The target is a MarR family transcriptional regulator from Actinomycetes: MAEKHRVRLARVYTEPESGEGQRVLADRLWPRGLKKTDPRVGQWLPAVAPSTELRHWYDHKPERFDEFAARYTHELQSGEEAAALDELRSLVSAGPVTLVTATRDVELSHLTVLAKLLG

The starting antibody Fv, with heavy (HC) and light (LC) chains each numbered sequentially: VH: EVQLVESGAEVKKPGSSVKVSCKASGYNFTRDGIHWVRQAPGQGLEWMGGIDFPPDTTYYAQKFQGRVTITADESTSTAYMELSSLRSEDTAVYYCARIGEYNPYVMDVWGQGTTVTVSS VL: QSALTQPASVSGSLGQSVTISCTGTSSDVRFGDLLSWYQQHPGKAPNLMIYEGLRASGVSNRFSGSKSGNTASLTISGLQAEDEADYYCSSVDEDYNTVFGGGTKLTVL

In silico complex, binder last:
Amino acid sequence: MAEKHRVRLARVYTEPESGEGQRVLADRLWPRGLKKTDPRVGQWLPAVAPSTELRHWYDHKPERFDEFAARYTHELQSGEEAAALDELRSLVSAGPVTLVTATRDVELSHLTVLAKLLG
Amino acid sequence: EVQLVESGAEVKKPGSSVKVSCKASGYNFTRDGIHWVRQAPGQGLEWMGGIDFPPDTTYYAQKFQGRVTITADESTSTAYMELSSLRSEDTAVYYCARIGEYNPYVMDVWGQGTTVTVSS
Amino acid sequence: QSALTQPASVSGSLGQSVTISCTGTSSDVRFGDLLSWYQQHPGKAPNLMIYEGLRASGVSNRFSGSKSGNTASLTISGLQAEDEADYYCSSVDEDYNTVFGGGTKLTVL
């Protein structure tokens, strides 16, 4: 039996594949180069993204990832981020989801944190 | 100390081309984009296009599509903008600018500008 | 094309506050989040001041940005002579063009 409700991660610029399920863009900022109607985005859920201040502090520095993950997980416990995470959980319970980001280093992105919380 | 240093001023005749260089230093050239903005005398800023994640993706403003070519050379950390079929209204200062890592739509470091004068 | 409208000029006296407006024609909140402000002194390149509501590195806390609906505002308090410059707002249109407002000349009296 295939793994149901598995959360996949990808860069938003990759072409959708059959079987990947619902794509969800989890970035606060819209990806440069994609029109509003581009199917690679799927659903845009910017409220689930890290706060602007946290994103700037992290600056994609690998040595900061563990602290980033802890602070982001904390942000996701209240407010608009918590509500957006609940919406994302509903999507995952309904079927496969692929989280997408414009970030080049997907493994060091906030998507890795979301995947752990959803899985 | 992130810096962008542009090539020197140019005087060109109508119908010719100009190629402006933008040499980057003080950061990893392959992580950030270089975009081009011009400013005609007494006028505002006008975005021309850019290259993101050099040399991955190139964008051109519709107004300049077909006349502008933007390229980059990773080995020299240099971006280039070439504008062809020059007209007198292309007289302007041409800036290169880095797209910062925090926001792909924000130009956080600018070159000093290159004056291009098109006259017969 | 420019979708951002700024007043052509504003003025204020030394030590006072001034606000420069930037109004979009589209109600796209996502593009409002991409709004930034640049300062340009005569003969110089533009300099980033505000983005995503945050001051750029090295920018005085006399500068602040705010947004309400389709209008963004740059507020400069404690005006100083060196604040006399042109100010541009910037955002992104539907076709991923970077768009600048027409610019506002600030005169310090």

All structures and binding outcomes here come from prediction, not measurement.

The first variant is HC N103I+Y105E. HC Asn103 rests on target Leu29, while HC Tyr105 hydrogen-bonds to the target backbone from Trp30 to Arg32. The predicted outcome is a decline in binding, so the starting design stays. No reliable pose emerges, but both changes may disturb the fit against this target loop.

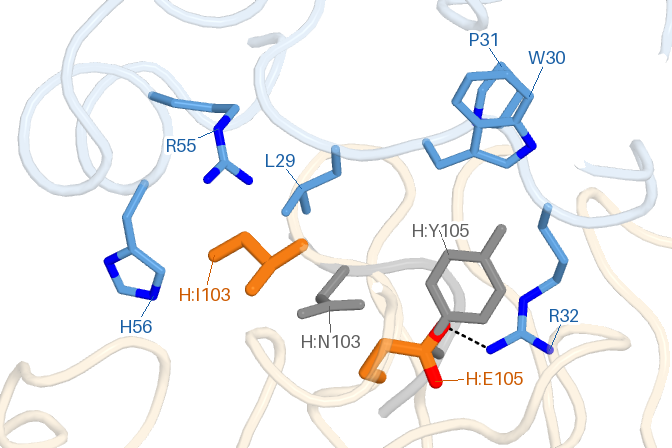
HC N103I+Y105E beside target Leu29 to Arg32, with old side chains gray, new ones orange and target residues blue. Only one of the repeated predictions is pictured each time, with dashes for its possible hydrogen bonds; a bond that most other predictions lack is treated as absent in the text.

HC H35Y + LC E52F replaces a histidine touching target Arg32 and a glutamate bonded to target Thr52 and Arg55. Predicted affinity is lower. HC Tyr35 makes no steady contact, and LC Phe52 keeps some packing but loses the hydrogen bond and salt bridge, which a nonpolar ring probably cannot make up for.

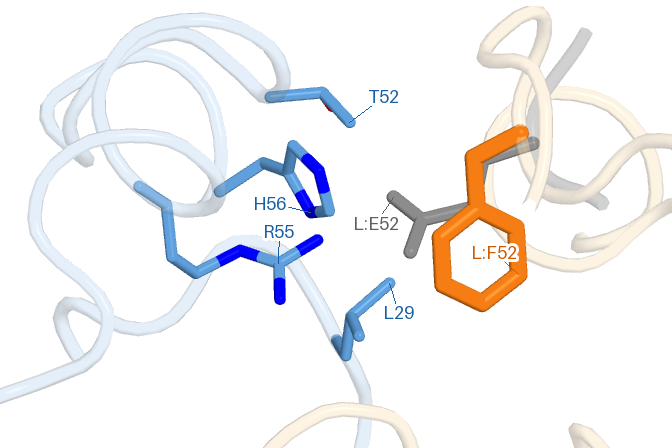
LC E52F with target Leu29, Thr52, Arg55 and His56.

In HC P54Y + LC Y96F, the old proline has no steady contact, while the old tyrosine packs and hydrogen-bonds along the target loop from Trp30 to Lys35. With these changes in place, the binder is predicted to bind better, and both are carried forward. HC Tyr54 lies against target Arg11 and Arg104, its backbone bonding to Arg11, while LC Phe96 retains only packing on target Trp30. The newly covered patch may explain the gain, although neither change is tested alone.

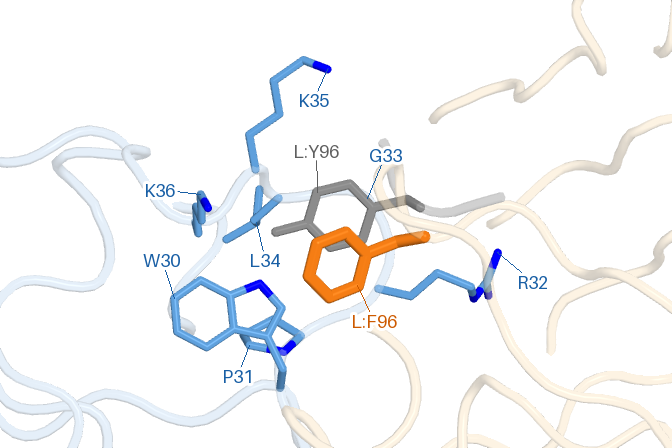
LC Y96F with target Trp30 to Lys36.

LC R30F+E52D alters an arginine grazing target Trp44 and the glutamate that now contacts target Leu29, Thr52, Arg55 and His56. The pair weakens modelled binding relative to the best design so far. LC Phe30 reaches target Trp30, but LC Asp52 keeps only the salt bridge, suggesting that length matters there as well as charge.

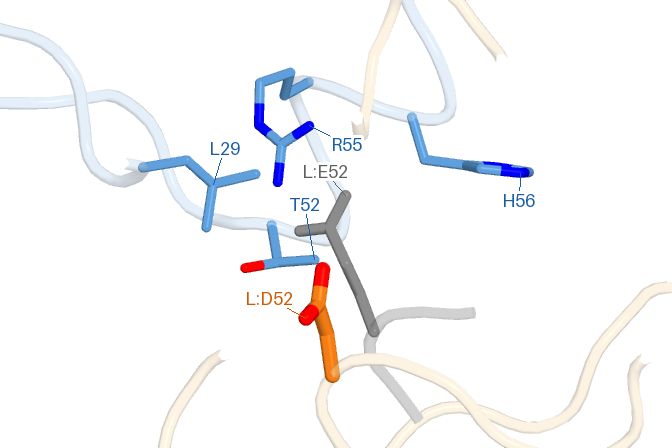
LC E52D with target Leu29, Thr52, Arg55 and His56.

HC Y54W+Y105M replaces two tyrosines, the first against target Arg11 and Arg104, the second bonded to the backbone of target Trp30 and Arg32. The predicted outcome is essentially no change, and the tyrosines stay. HC Trp54 preserves the packing, while HC Met105 only brushes Arg32. New contacts from other residues may offset the lost hydrogen bonds.

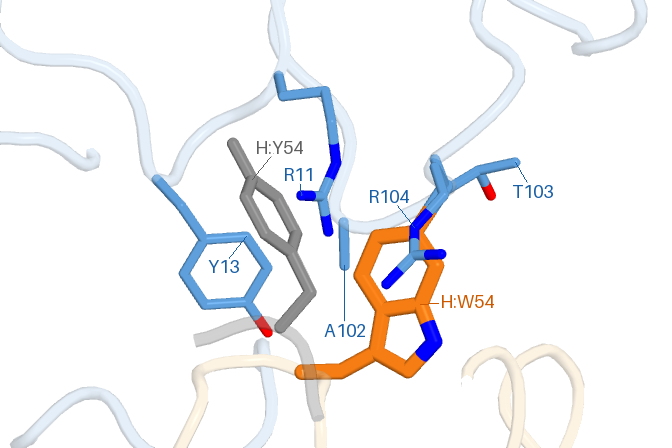
HC Y54W near target Arg11, Tyr13 and Arg104, with the old binder overlaid on the new pose.

HC Y59D+E101D changes a tyrosine skimming target Arg32 and Gly33 and a glutamate contacting target Thr103 and Arg104. Computed affinity is about the same. The shorter HC Asp101 loses its packing and its bond to the Arg104 backbone, so these contacts seem dispensable here.

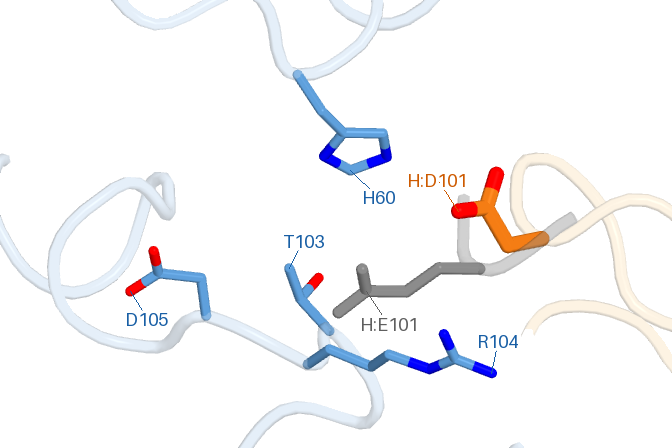
HC E101D with target His60, Thr103, Arg104 and Asp105.

In LC V29I+R30G, the valine has no steady contact and the arginine only grazes target Trp44. With both replaced, the binder is expected to bind about as well. Neither new residue engages the target, consistent with peripheral positions.

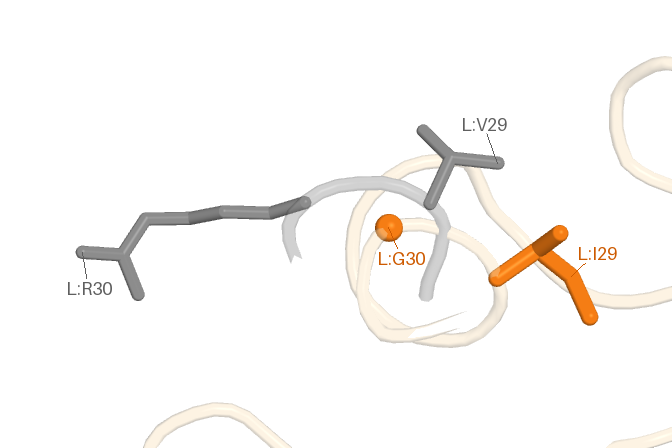
LC V29I+R30G, with the old binder overlaid on the new pose.

HC E101N+N103L replaces the glutamate beside target Thr103 and Arg104 and the asparagine on target Leu29. The pair makes predicted binding far weaker, and the binder cannot be placed reliably. Since losing the HC Glu101 contacts is tolerated in the aspartate variant, suspicion falls on HC Leu103, though the cause is not isolated.

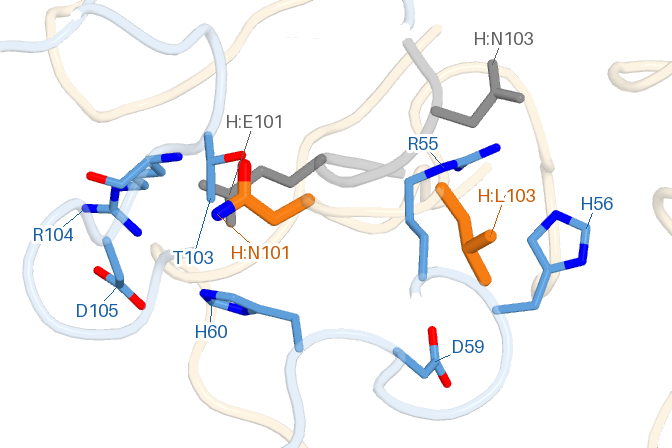
HC E101N+N103L near target Arg55, His56, Thr103 and Arg104.

HC N103M + LC E52D changes two residues that touch target Leu29, the glutamate also pairing with target Arg55. The computed outcome is a decline. HC Met103 meets target His56 instead, LC Asp52 pairs with target Arg28, and HC Pro104 loses its hold on target Arg32. The interface seems to shift into a poorer arrangement.

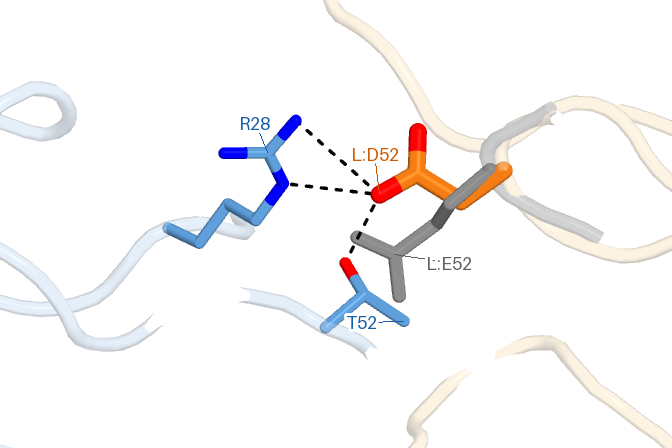
LC E52D with target Arg28 and Thr52, the old binder overlaid on the new pose.

HC P104D+Y105L replaces neighbors that both pack against and hydrogen-bond to target Arg32. Predicted affinity is lower. HC Asp104 gains a salt bridge to target Arg55 and HC Leu105 still touches Arg32, but the old hydrogen bonds vanish. Losing proline's rigidity may also loosen the loop.

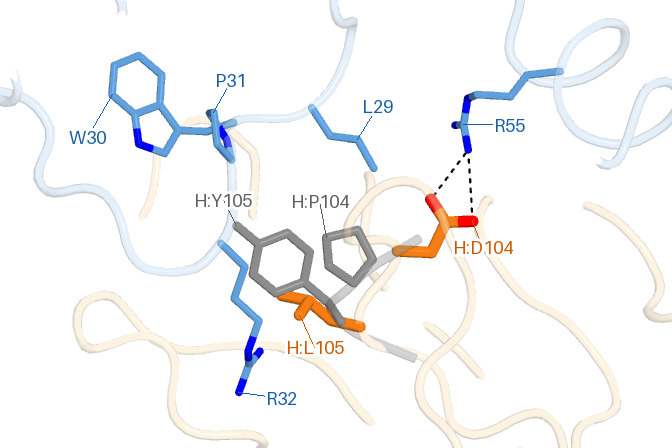
HC P104D+Y105L with target Leu29 to Arg32 and Arg55.

HC P104Q + LC E52L removes the proline on target Arg32 and the glutamate bonded to target Arg55 and His56. With these changes, the binder is expected to bind worse. HC Gln104 still hydrogen-bonds to Arg32, whereas LC Leu52 offers only packing. The missing carboxylate is a plausible cause, though the proline may matter too.

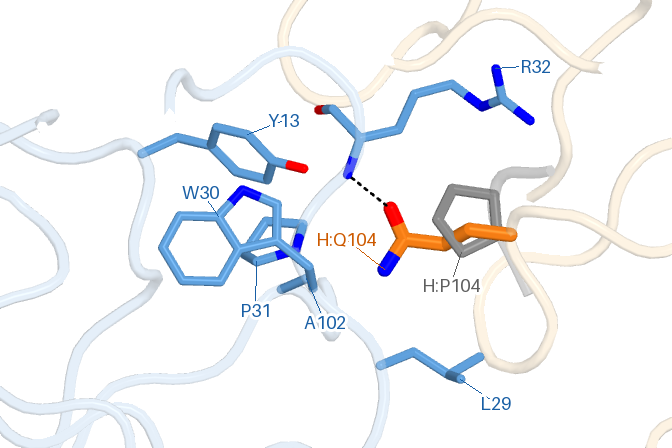
HC P104Q near target Tyr13 and Leu29 to Arg32.

LC Y51R+L54V changes two residues lying against target His56. The pair leaves modelled binding about level. Both replacements keep that packing, and LC Arg51 adds a hydrogen bond, suggesting that different side chains can cover this histidine.

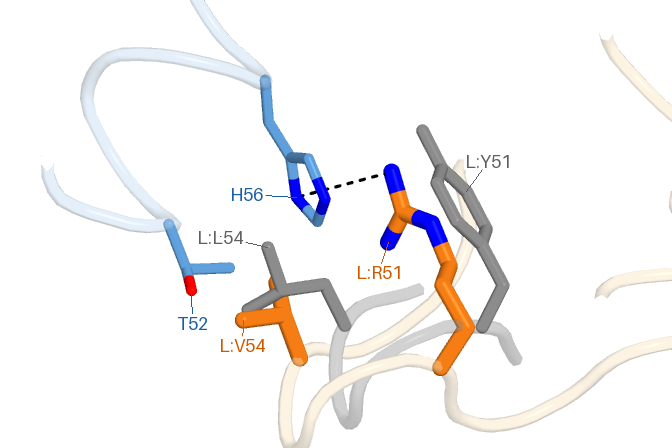
LC Y51R+L54V with target Thr52 and His56.

LC Y51H+L54D alters the same two partners of target His56. The predicted outcome is a decline. LC His51 holds the contact, but LC Asp54 scarcely reaches it. A small, charged side chain probably covers the ring less well than leucine or valine.

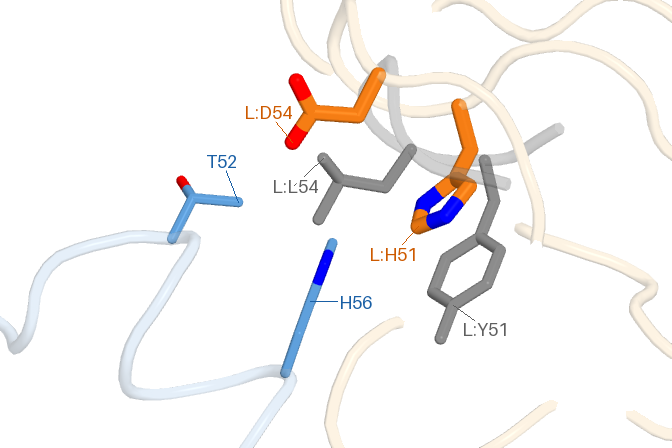
LC Y51H+L54D with target Thr52 and His56.

LC E52W+F96D replaces the glutamate paired with target Arg55 and the phenylalanine on target Trp30. Computed affinity is far lower. There is no dependable pose to inspect, but trading a salt bridge for bulk, and aromatic packing for charge, may disrupt two patches at once.

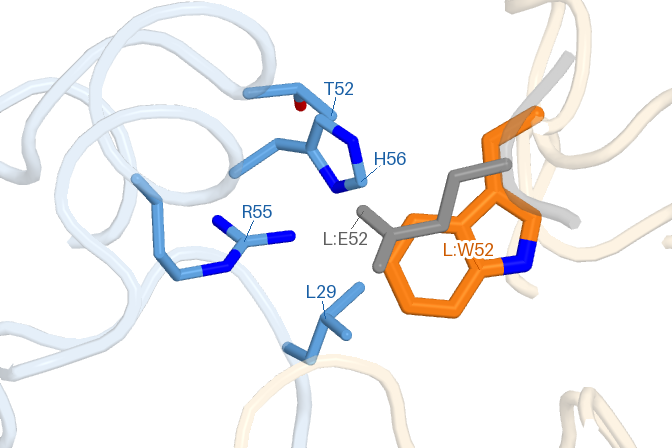
LC E52W with target Leu29, Thr52, Arg55 and His56.

HC D52Y + LC E52D changes an aspartate just touching target Arg32 and the glutamate bonded to target Arg55 and His56. With both in place, the binder is predicted to bind worse. HC Tyr52 leans on Arg32, while LC Asp52 contacts only target Thr52. Aspartate again seems too short to reach all of glutamate's partners.

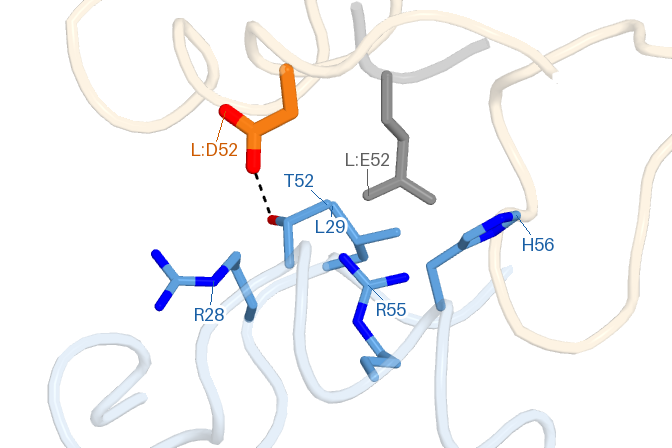
LC E52D near target Arg28, Thr52, Arg55 and His56.

LC F31Y+D95Q replaces a phenylalanine against target Trp30 and an aspartate paired with target Lys35. The pair leaves predicted binding about the same. Both contacts disappear, and LC Tyr31 merely grazes target Trp44. The salt bridge may be worth little, as is common when water competes for the charges.

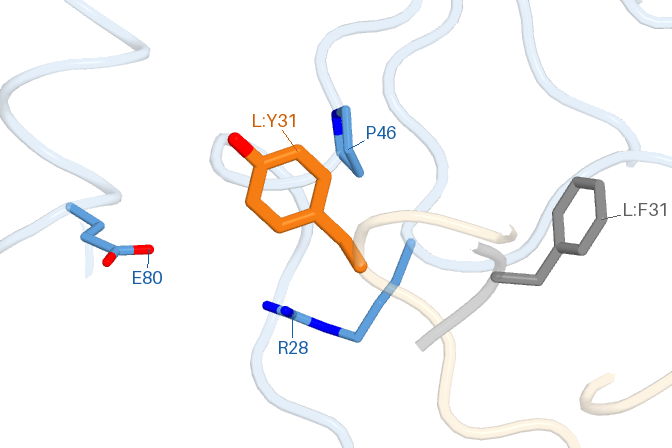
LC F31Y with target Arg28, Pro46 and Glu80, the old binder overlaid on the new pose.

HC N28T + LC V92T changes two residues with no steady target contact. The predicted outcome is a large improvement over the best design so far, and both changes are kept. HC Thr28 still makes no steady contact, and LC Thr92 only brushes target Arg32. Elsewhere, HC Arg31 meets target Arg104, HC Tyr54 reaches target Tyr13 and HC Tyr102 bonds to target Asp105, while some other contacts fade. The threonines may adjust loop shape, but their own contacts do not explain the gain.

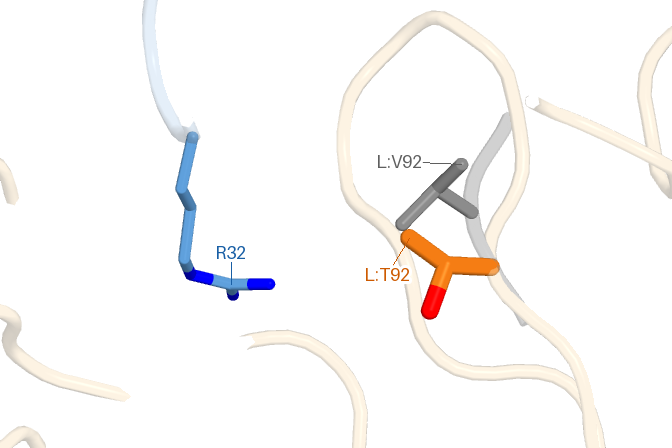
LC V92T with target Arg32.

The best design overall carries HC N28T+P54Y and LC V92T+Y96F, and is predicted to bind far better than the start: VH: EVQLVESGAEVKKPGSSVKVSCKASGYTFTRDGIHWVRQAPGQGLEWMGGIDFYPDTTYYAQKFQGRVTITADESTSTAYMELSSLRSEDTAVYYCARIGEYNPYVMDVWGQGTTVTVSS VL: QSALTQPASVSGSLGQSVTISCTGTSSDVRFGDLLSWYQQHPGKAPNLMIYEGLRASGVSNRFSGSKSGNTASLTISGLQAEDEADYYCSSTDEDFNTVFGGGTKLTVL

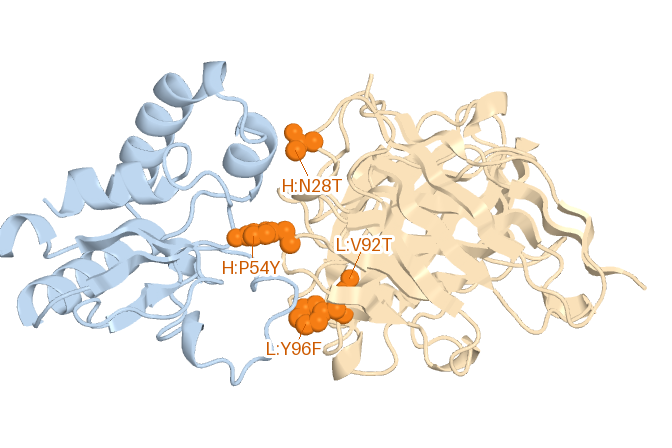
The final complex, with the target pale blue, the binder pale orange and the changed side chains as orange spheres.

The predictions favor a binder that engages three regions of the target. At the helix bearing Thr52, Arg55 and His56, they favor LC Glu52, with both the charge to pair with Arg55 and the reach to touch its neighbors. LC Tyr51 and Leu54 cover His56, and arginine with valine serves about equally well. At the target loop from Leu29 to Lys36, they favor HC Asp52 and Pro104 around Arg32, with packing from HC Tyr105 and LC Phe96. At target Arg11, Tyr13 and Thr103 to Asp105, they favor aromatic residues at HC 54 and 102. The two threonines are favored as a pair, for uncertain reasons.

The predictions argue against shortening LC Glu52 or making it hydrophobic, placing a hydrophobic residue at HC 103, replacing HC Pro104, and putting acids at the packing positions HC 105, LC 54 and LC 96. Each warning is inferred from paired changes, and the one about LC Glu52 has the most repeated support.